Biochemist: The target is an OmpR family DNA-binding response regulator from Phyllobacterium, possibly a single domain: MTHLSKILIIVPDRGFRRSIEFALEVEGYKAVSFSTMDAASDEIQASKADCAVIDETALKNDSASWNTLRHVPIPVIMLVDRAHPFPEASFVRFLIKPVFGNALITEIRKLTGDKPDPSDTSLRENP

The starting nanobody, numbered sequentially, is: QVQLVESGGGSVQAGGSLRLSCAASGSTLSNYLMGWFRQAPGKEREGVAALLVSGGSTYYANSVKGRFTVSLDNAKNTVYLQMNSLKPEDTALYYCAAGKDDDSYPSFLGGMDYWGQGTQVTVSA

This is the structural model for those sequences.
């Protein structure tokens, strides 16, 4: 296996960011993380990741900031503390924190079309 | 500069328990991420459990949740992995790893600078 689905992580809280990195890596994903949207900007615009997981705390809590997500060129999953009333939420898939079990992985698979085969990652090292 | 030595591996019947130890020397672990990883024959190394030492937070692969527990003894500078309800699928060489808990790397595995030599766990049916 030489190609893994690459997932961008934008989560300001370090402990939470590390937990998401670990959770994705044990499921066979390549995780690339940032603490801010600005730090992730070049990686987002490169459009080479399969999706982005963004904590709402990386955005200002207003509809204009949420509307900018329409311009992110890859699929987005937002992690939120509660369901938001912003009308733009319908274009963005979100998960209410705390995110348990396979909920995040399930949403990533829906957006990326990946098949779960973490036990075979070593068999695909050399394309 | 940190050195890690694993111990506590061995052979056990399915359903049994083992406790792995990872003794650290050269530095205290107060600012480190610690991880347990395993590699079965013919497979890639995979994460098993993680500990953020300063905050005490722990994380587990889904395949081991509820069965494995990671803990730290600060006085002994040692991290433990308690493995209960062992299955043949848990057979692997187990490694502990450590890396600084900072923003130097944008991934968990990529931040692991120090690795032990590994301890073998074999679970027979």
């Amino acid at each position: 296996m030489t190609h893994l689905s690459k997932i961008l992580i934008i989560v300001p809280d370090r402990g939470f960011r590390r937990s998401i990195e670990f959770a994705l890596e044990v499921e066979g994903y390549k995780a690339v993380s940032f603490s801010t949207m600005d730090a992730a900007s070049d990686e987002i615009q490169a459009s080479k990741a399969d999706c982005a997981v963004i904590d709402e705390t990386a955005l200002k809590n207003d509809s204009a900031s949420w509307n900018t997500l329409r311009h992110v060129p890859i699929p987005v999953i937002m992690l939120v503390d509660r369901a938001h009333p912003f009308p733009e939420a319908s274009f963005v898939r979100f998960l209410i924190k705390p995110v348990f079990g396979n909920a995040l992985i399930t949403e990533i698979r829906k957006l990326t079309g990946d098949k779960p085969d973490p036990s075979d990652t070593s068999l695909r090292e050399n394309p | 500069q940190v050195q890690l030595v694993e111990s506590g591996g061995g052979s056990v019947q399915a359903g049994g328990s083992l406790r792995l130890s990872c003794a650290a020397s050269g530095s205290t672990l107060s600012n480190y991420l610690m991880g347990w990883f395993r590699q079965a024959p013919g497979k890639e190394r995979e994460g098993v459990a993680a500990l953020l030492v300063s905050g005490g937070s722990t994380y587990y692969a889904n395949s081991v949740k509820g069965r494995f527990t990671v803990s730290l003894d600060n006085a002994k500078n040692t991290v433990y992995l308690q493995m209960n309800s062992l299955k043949p699928e848990d057979t692997a060489l187990y490694y502990c790893a450590a890396g600084k808990d900072d923003d130097s790397y944008p991934s968990f595995l990529g931040g692991m600078d120090y690795w032990g030599q590994g301890t073998q766990v074999t679970v027979s049916a």

How does it sit?

Structural biologist: All structures and binding effects here are inferred by computation, not observed. The nanobody covers a helical stretch of the target, R14 to V26, and a neighboring strand. CDR3 supplies the polar contacts, with D103 pairing with target R14, R17 and R18, while CDR2 lies against target G15, S19 and F22.

Biochemist: What happens with A50M and S107R?

Structural biologist: In CDR2, A50 rests on target F22; in CDR3, S107 grazes target R18, E21, E25, A31 and S33. The calculation strongly disfavors the pair and finds no reliable pose. Either longer side chain may crowd the interface.

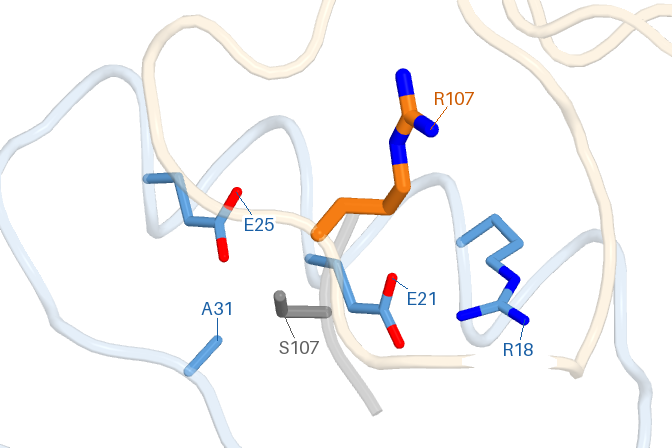
S107R beside target R18, E21, E25 and A31, with the old side chain gray, the new orange and the target's residues blue. Each close-up shows one of several predicted models, with close polar atoms joined by dashes; the text goes by what most predictions agree on, which may be fewer bonds.

Biochemist: And D101E with L109T?

Structural biologist: These CDR3 residues make backbone hydrogen bonds, D101 with target R14 and L109 with target E25. The design is predicted to bind much worse, with no dependable placement. Lengthening the acid or shrinking the leucine might unsettle the loop.

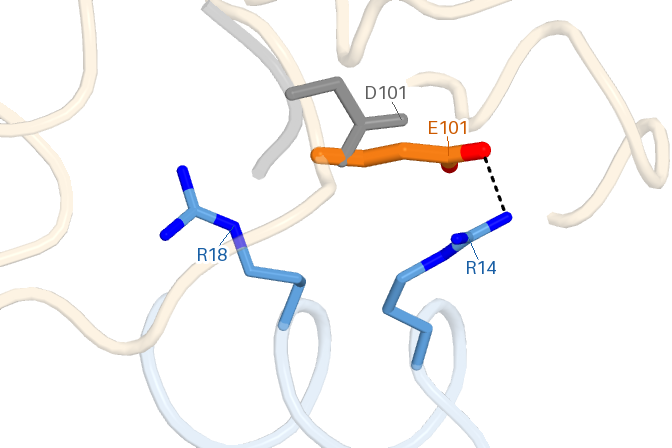
D101E with target R14 and R18.

Biochemist: What about Y59D and D102E?

Structural biologist: Y59 lies against target S19 and F22, and D102 has a backbone hydrogen bond with target R18. The modelled interaction is essentially unchanged, so the parent sequence stays. D59 still touches F22 but loses S19, and P106 leaves target V32. E102 keeps its bond, plausibly because backbone bonding depends little on side-chain length.

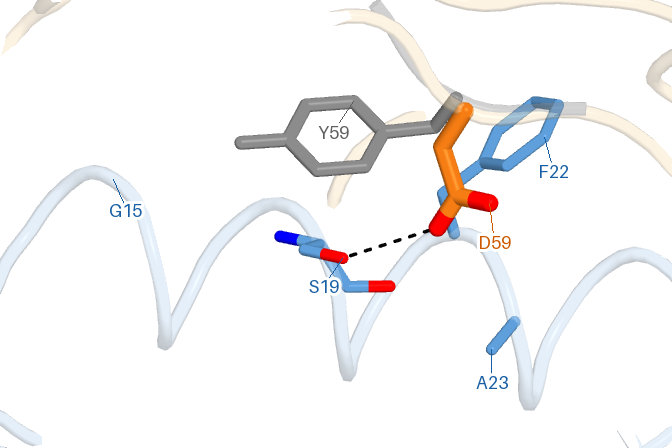
Y59D with target G15, S19, F22 and A23.

Biochemist: How do L33F and F108Y fare?

Structural biologist: Binder L33, in CDR1, leans on target R18. F108 nestles against target E21 and F22, with backbone hydrogen bonds to E21 and E25. The design comes out far behind in the prediction, its placement uncertain. Either the new ring or the hydroxyl may lack room.

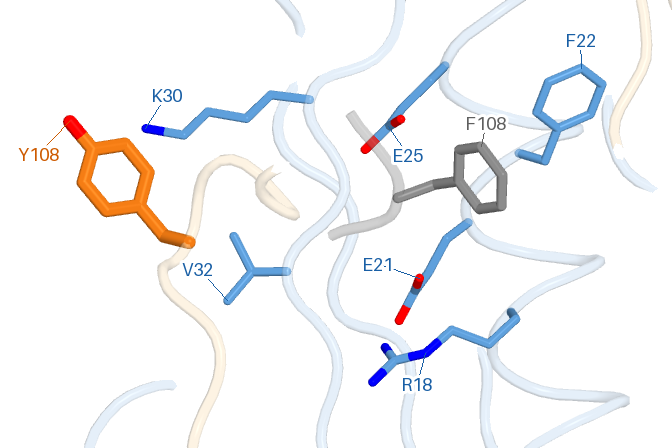
F108Y laid onto the earlier pose, with target R18, E21, F22, E25, K30 and V32.

Biochemist: What about L52I and G55S, in CDR2?

Structural biologist: L52 touches target G15, and G55 has no lasting contact. The pair is predicted to improve binding and enters the parent sequence. I52 still meets G15 and S55 stays clear of the target, so contacts don't explain the gain.

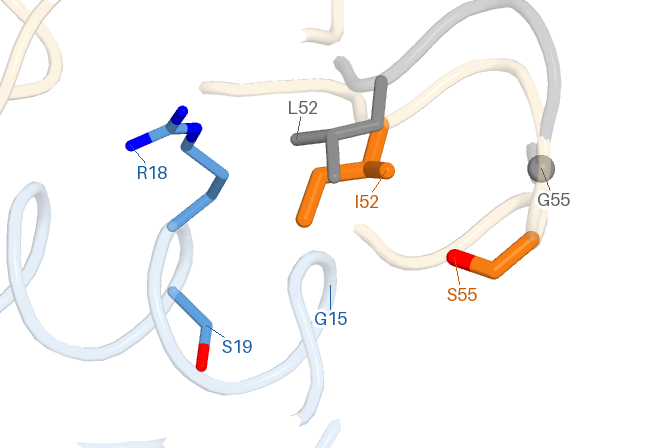
L52I and G55S with target G15, R18 and S19.

Biochemist: And S57N, S107N and F108Y together?

Structural biologist: S57 has no steady contact, S107 brushes target E21, E25, A31 and S33, and F108 engages target E21, F22 and E25. The modelled interaction gets much weaker, and no pose is trustworthy. F108Y recurs, making its hydroxyl a suspect, though it is never tested alone.

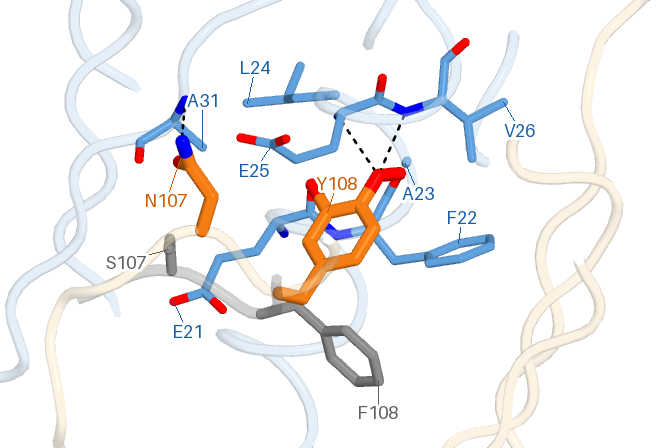
F108Y and S107N with target E21 through V26 and A31.

Biochemist: What do D101F and P106V do?

Structural biologist: D101 now only skims target R14 and R18. P106 sits against target V32 and S33, bonding backbone to backbone with S33. The pair is predicted to impair binding severely, leaving the pose unresolved. Proline may shape the loop for that bond, and phenylalanine removes an acid near arginines.

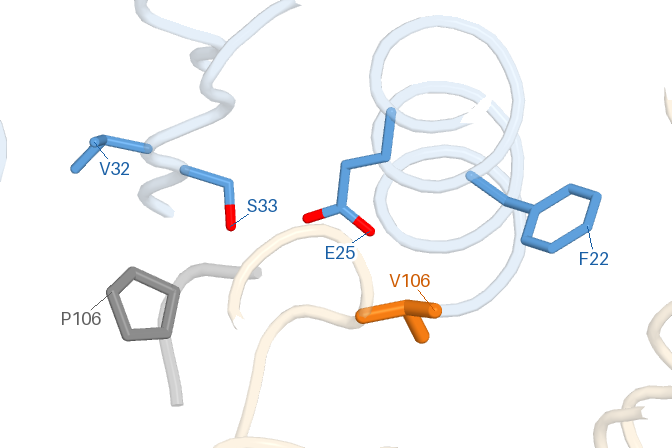
P106V laid onto the earlier pose, with target F22, E25, V32 and S33.

Biochemist: How about S107R with L109A?

Structural biologist: S107 lightly touches target E21, E25, A31 and S33, and L109's backbone bonds to E25. The calculation heavily disfavors this design, with no clear docking. Arginine may be too large despite the nearby glutamates, or alanine too small to support the loop.

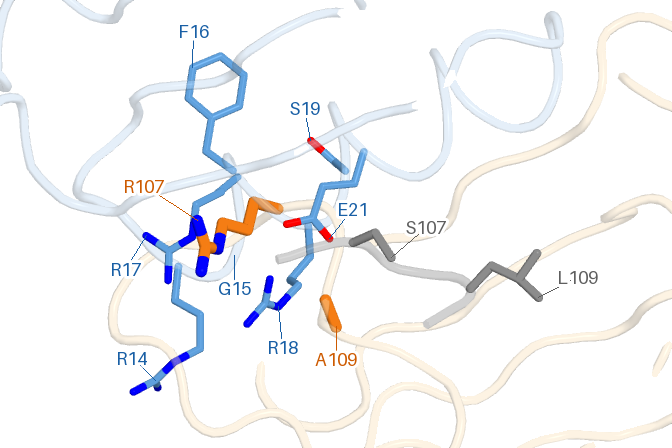
S107R and L109A laid onto the earlier pose, with target R14 through S19 and E21.

Biochemist: And S57N, D103N and Y105E?

Structural biologist: S57 stays off the target, D103 forms salt bridges with target R14, R17 and R18, and Y105 has a backbone hydrogen bond with R18. Predicted binding is far worse, without a credible pose. Neutralizing D103 is a plausible cause, since an amide cannot form salt bridges.

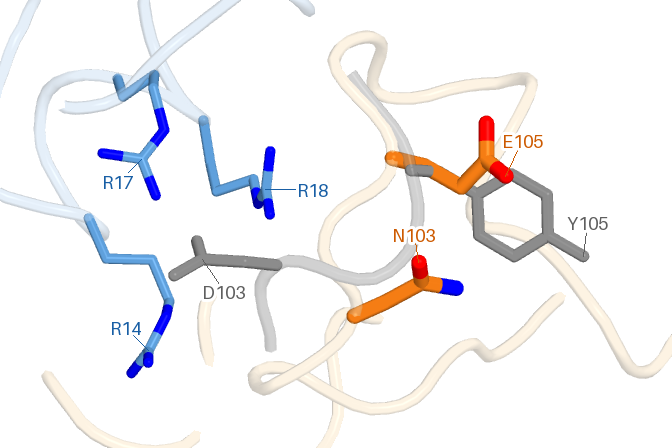
D103N and Y105E laid onto the earlier pose, with target R14, R17 and R18.

Biochemist: What comes of P106T and L109S?

Structural biologist: P106 contacts target V32 and S33, and L109's backbone bonds to target E25. The design comes out behind in the prediction, and the pose moves. T106 keeps S33 but loses V32, S109 adds a hydrogen bond to E25, and D101 takes over D103's salt bridge with target R18. The added polar contact apparently cannot offset lost rigidity or hydrophobic bulk.

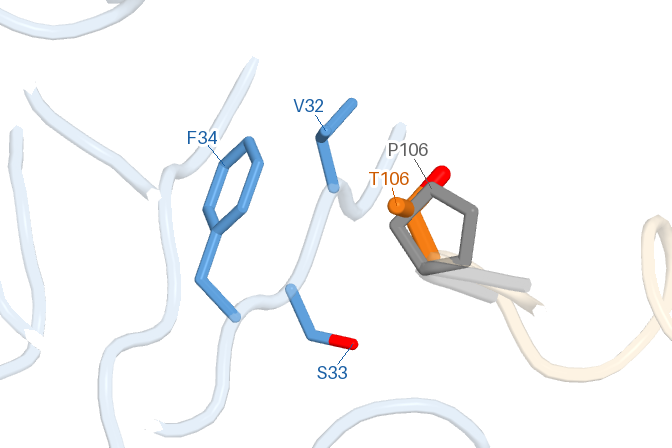
P106T with target V32, S33 and F34.

Biochemist: What about D102S and F108W?

Structural biologist: D102 has its backbone bond with target R18, and F108 fits against target E21 and F22 while bonding to E21 and E25. The modelled interaction weakens sharply, with no settled pose. Tryptophan may not fit, or the lost negative charge may matter.

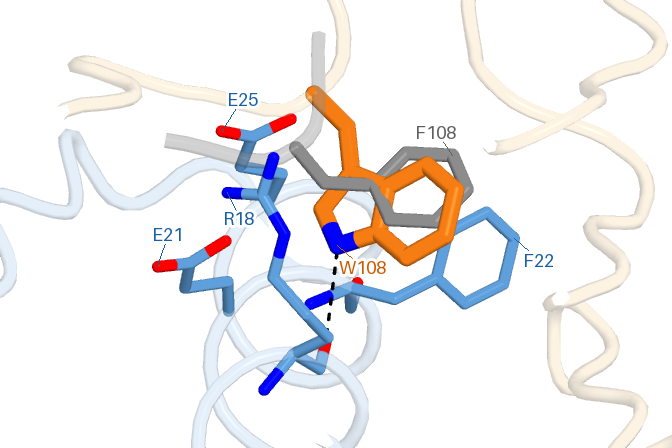
F108W with target R18, E21, F22 and E25.

Biochemist: And L33I with Y105R?

Structural biologist: Both binder residues meet target R18, L33 by packing and Y105 through a backbone hydrogen bond. The calculation favors the pair, which joins the parent sequence. The pose shifts: I33 hardly reaches R18, while R105 keeps the bond and lies against it. I52 also gains R18, L109 gains target F22, and D101 replaces D103 in pairing with R18. P106 loses packing with target S33, and N62 its hydrogen bond to target E27. Nearby aspartates may let the like charges sit together, but neither substitution can be credited alone.

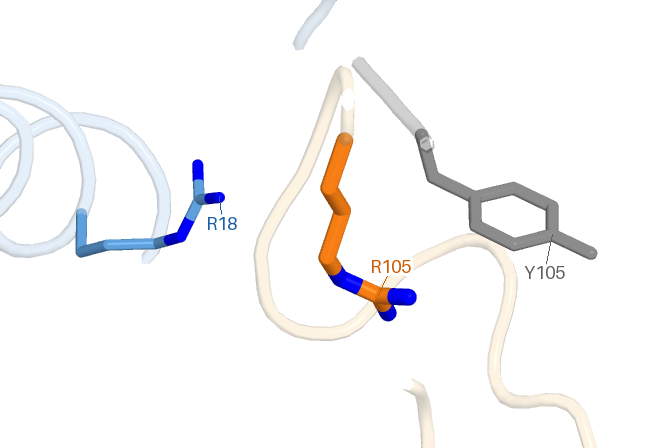
Y105R with target R18.

Biochemist: How do D103N and S107P fare?

Structural biologist: D103 pairs with target R14 and R17, and S107 skims target R18, E21, E25, A31 and S33. The design is predicted to bind far worse and has no reliable placement. Losing the charge is again a suspect, although proline could also distort the backbone.

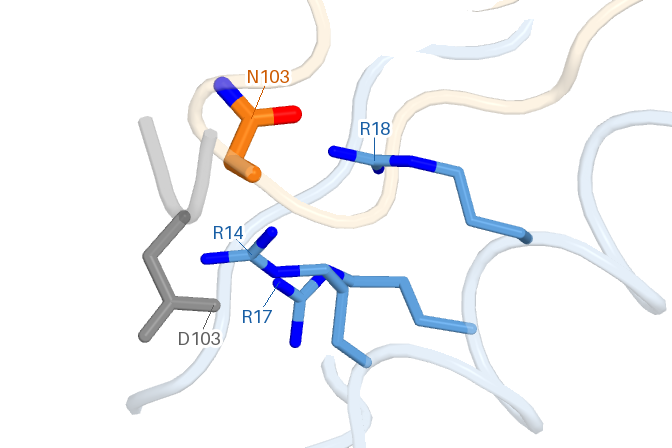
D103N laid onto the earlier pose, with target R14, R17 and R18.

Biochemist: What about I33V, R105L and G110R?

Structural biologist: Binder I33 grazes target R18, R105 lies along and bonds with it, and G110's backbone bonds to target E25. The design falls far behind in the prediction, its pose undetermined. The loop may need glycine's flexibility, or leucine may suit the charged surroundings poorly.

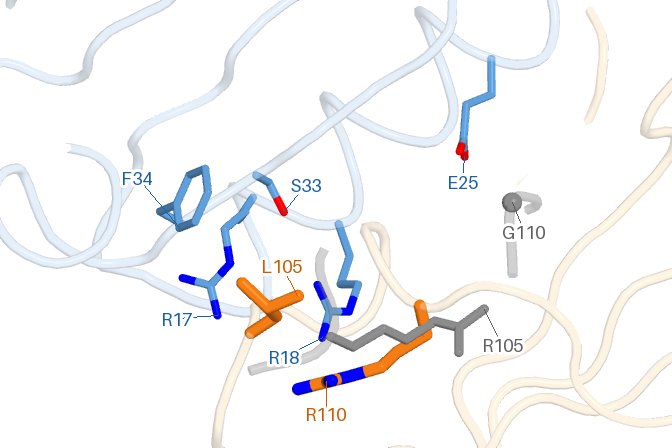
R105L and G110R laid onto the earlier pose, with target R17, R18, E25, S33 and F34.

Biochemist: And K100R, L109F and M112F?

Structural biologist: K100 and M112 have no lasting contacts; L109 touches target F22 and E25, with a backbone bond to E25. The modelled interaction gets stronger, and all three enter the parent sequence. F109 keeps those contacts and reaches target V26, while R100 and F112 remain uninvolved. Y59 trades packing for a hydrogen bond with target S19, and D101 touches and bonds with target R14, though A50 leaves F22 and A61 leaves V26. The ring may cover this hydrophobic patch better, but the other substitutions could contribute.

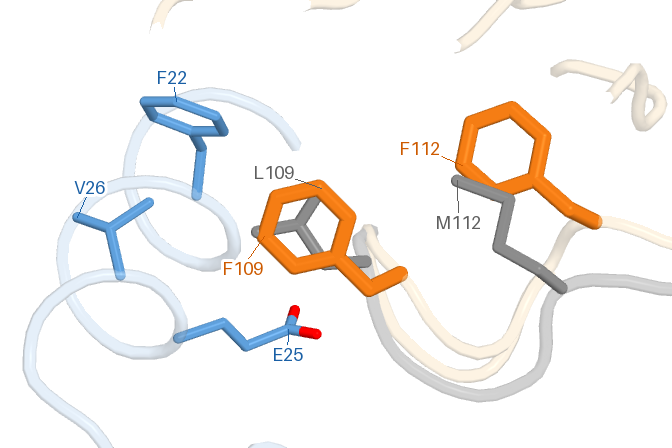
L109F and M112F with target F22, E25 and V26.

Biochemist: What happens with D102L, F108L and F109T?

Structural biologist: D102 bonds with target R18, while the phenylalanines together cover target R18, E21, F22, E25 and V26. The calculation strongly disfavors the design and cannot place it reliably. Removing both rings probably strips away much of the buried surface.

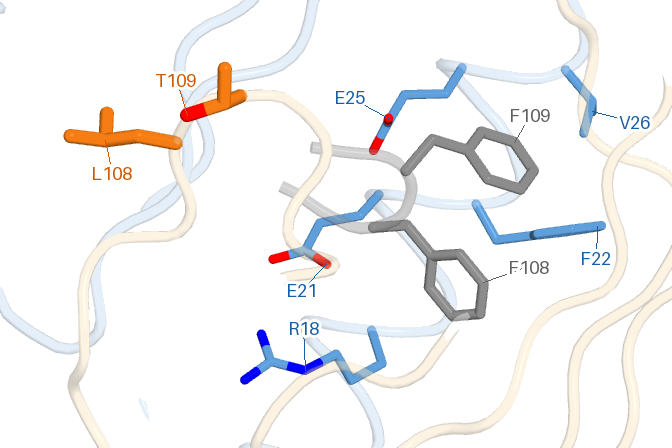
F108L and F109T laid onto the earlier pose, with target R18, E21, F22, E25 and V26.

Biochemist: How about Y59T with F109Y?

Structural biologist: Y59 bonds to target S19 and touches F22; F109 covers target F22, E25 and V26. The pair is predicted to impair binding greatly, and the pose shifts. T59 loses S19 and Y109 loses V26, keeping their other contacts. Since Y59D was tolerated in an earlier design, a hydroxyl beside the hydrophobic patch seems the likelier cause.

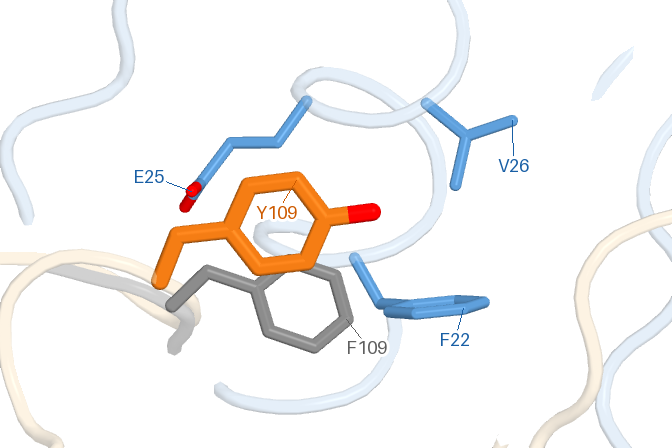
F109Y with target F22, E25 and V26.

Biochemist: And D101E, R105L and F109G?

Structural biologist: D101 engages target R14 and forms a salt bridge with R18, R105 lies against R18, and F109 covers target F22, E25 and V26. The modelled interaction is much weaker, with no convincing pose. Losing the ring could explain it, but D101E and R105L each appeared in other disfavored designs.

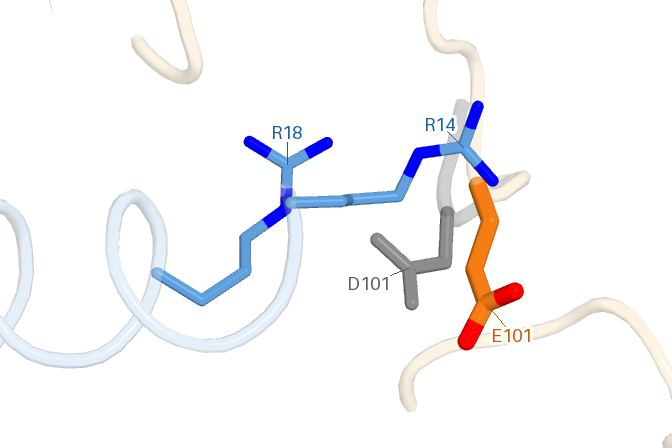
D101E laid onto the earlier pose, with target R14 and R18.

Biochemist: Which design stands best overall?

Structural biologist: The one carrying L33I, L52I, G55S, K100R, Y105R, L109F and M112F is predicted to bind far better than the start, with a confidently modelled interface: QVQLVESGGGSVQAGGSLRLSCAASGSTLSNYIMGWFRQAPGKEREGVAALIVSSGSTYYANSVKGRFTVSLDNAKNTVYLQMNSLKPEDTALYYCAAGRDDDSRPSFFGGFDYWGQGTQVTVSA

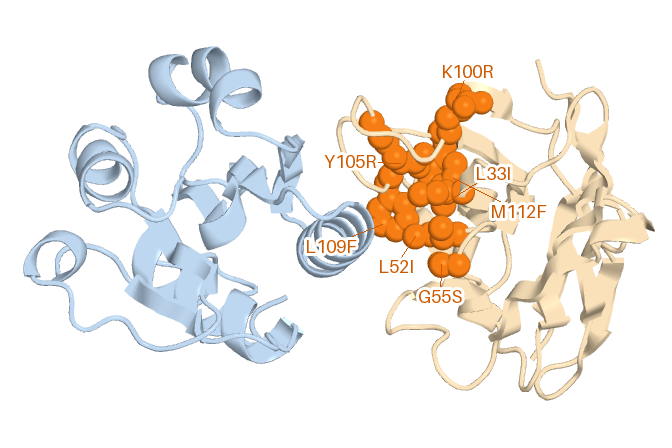
The final complex, target pale blue and binder pale orange, with side chains that differ from the start as orange spheres.

Biochemist: What does this target want from a binder?

Structural biologist: The predictions favor aspartates at binder positions 101 and 103 facing target R14, R17 and R18, with an acid at 102 and I52 and R105 against R18. They favor phenylalanines at 108 and 109 over the surface from target E21 to V26, backbone bonds to E21 and E25, and proline at 106 beside target S33. Y59 meets target S19 and F22 but seems more replaceable.

Because substitutions came in groups, the cautions are inferences: avoid neutralizing D103, replacing the small S107 or G110, changing F108's ring, or putting a small or hydroxyl-bearing side chain at 109.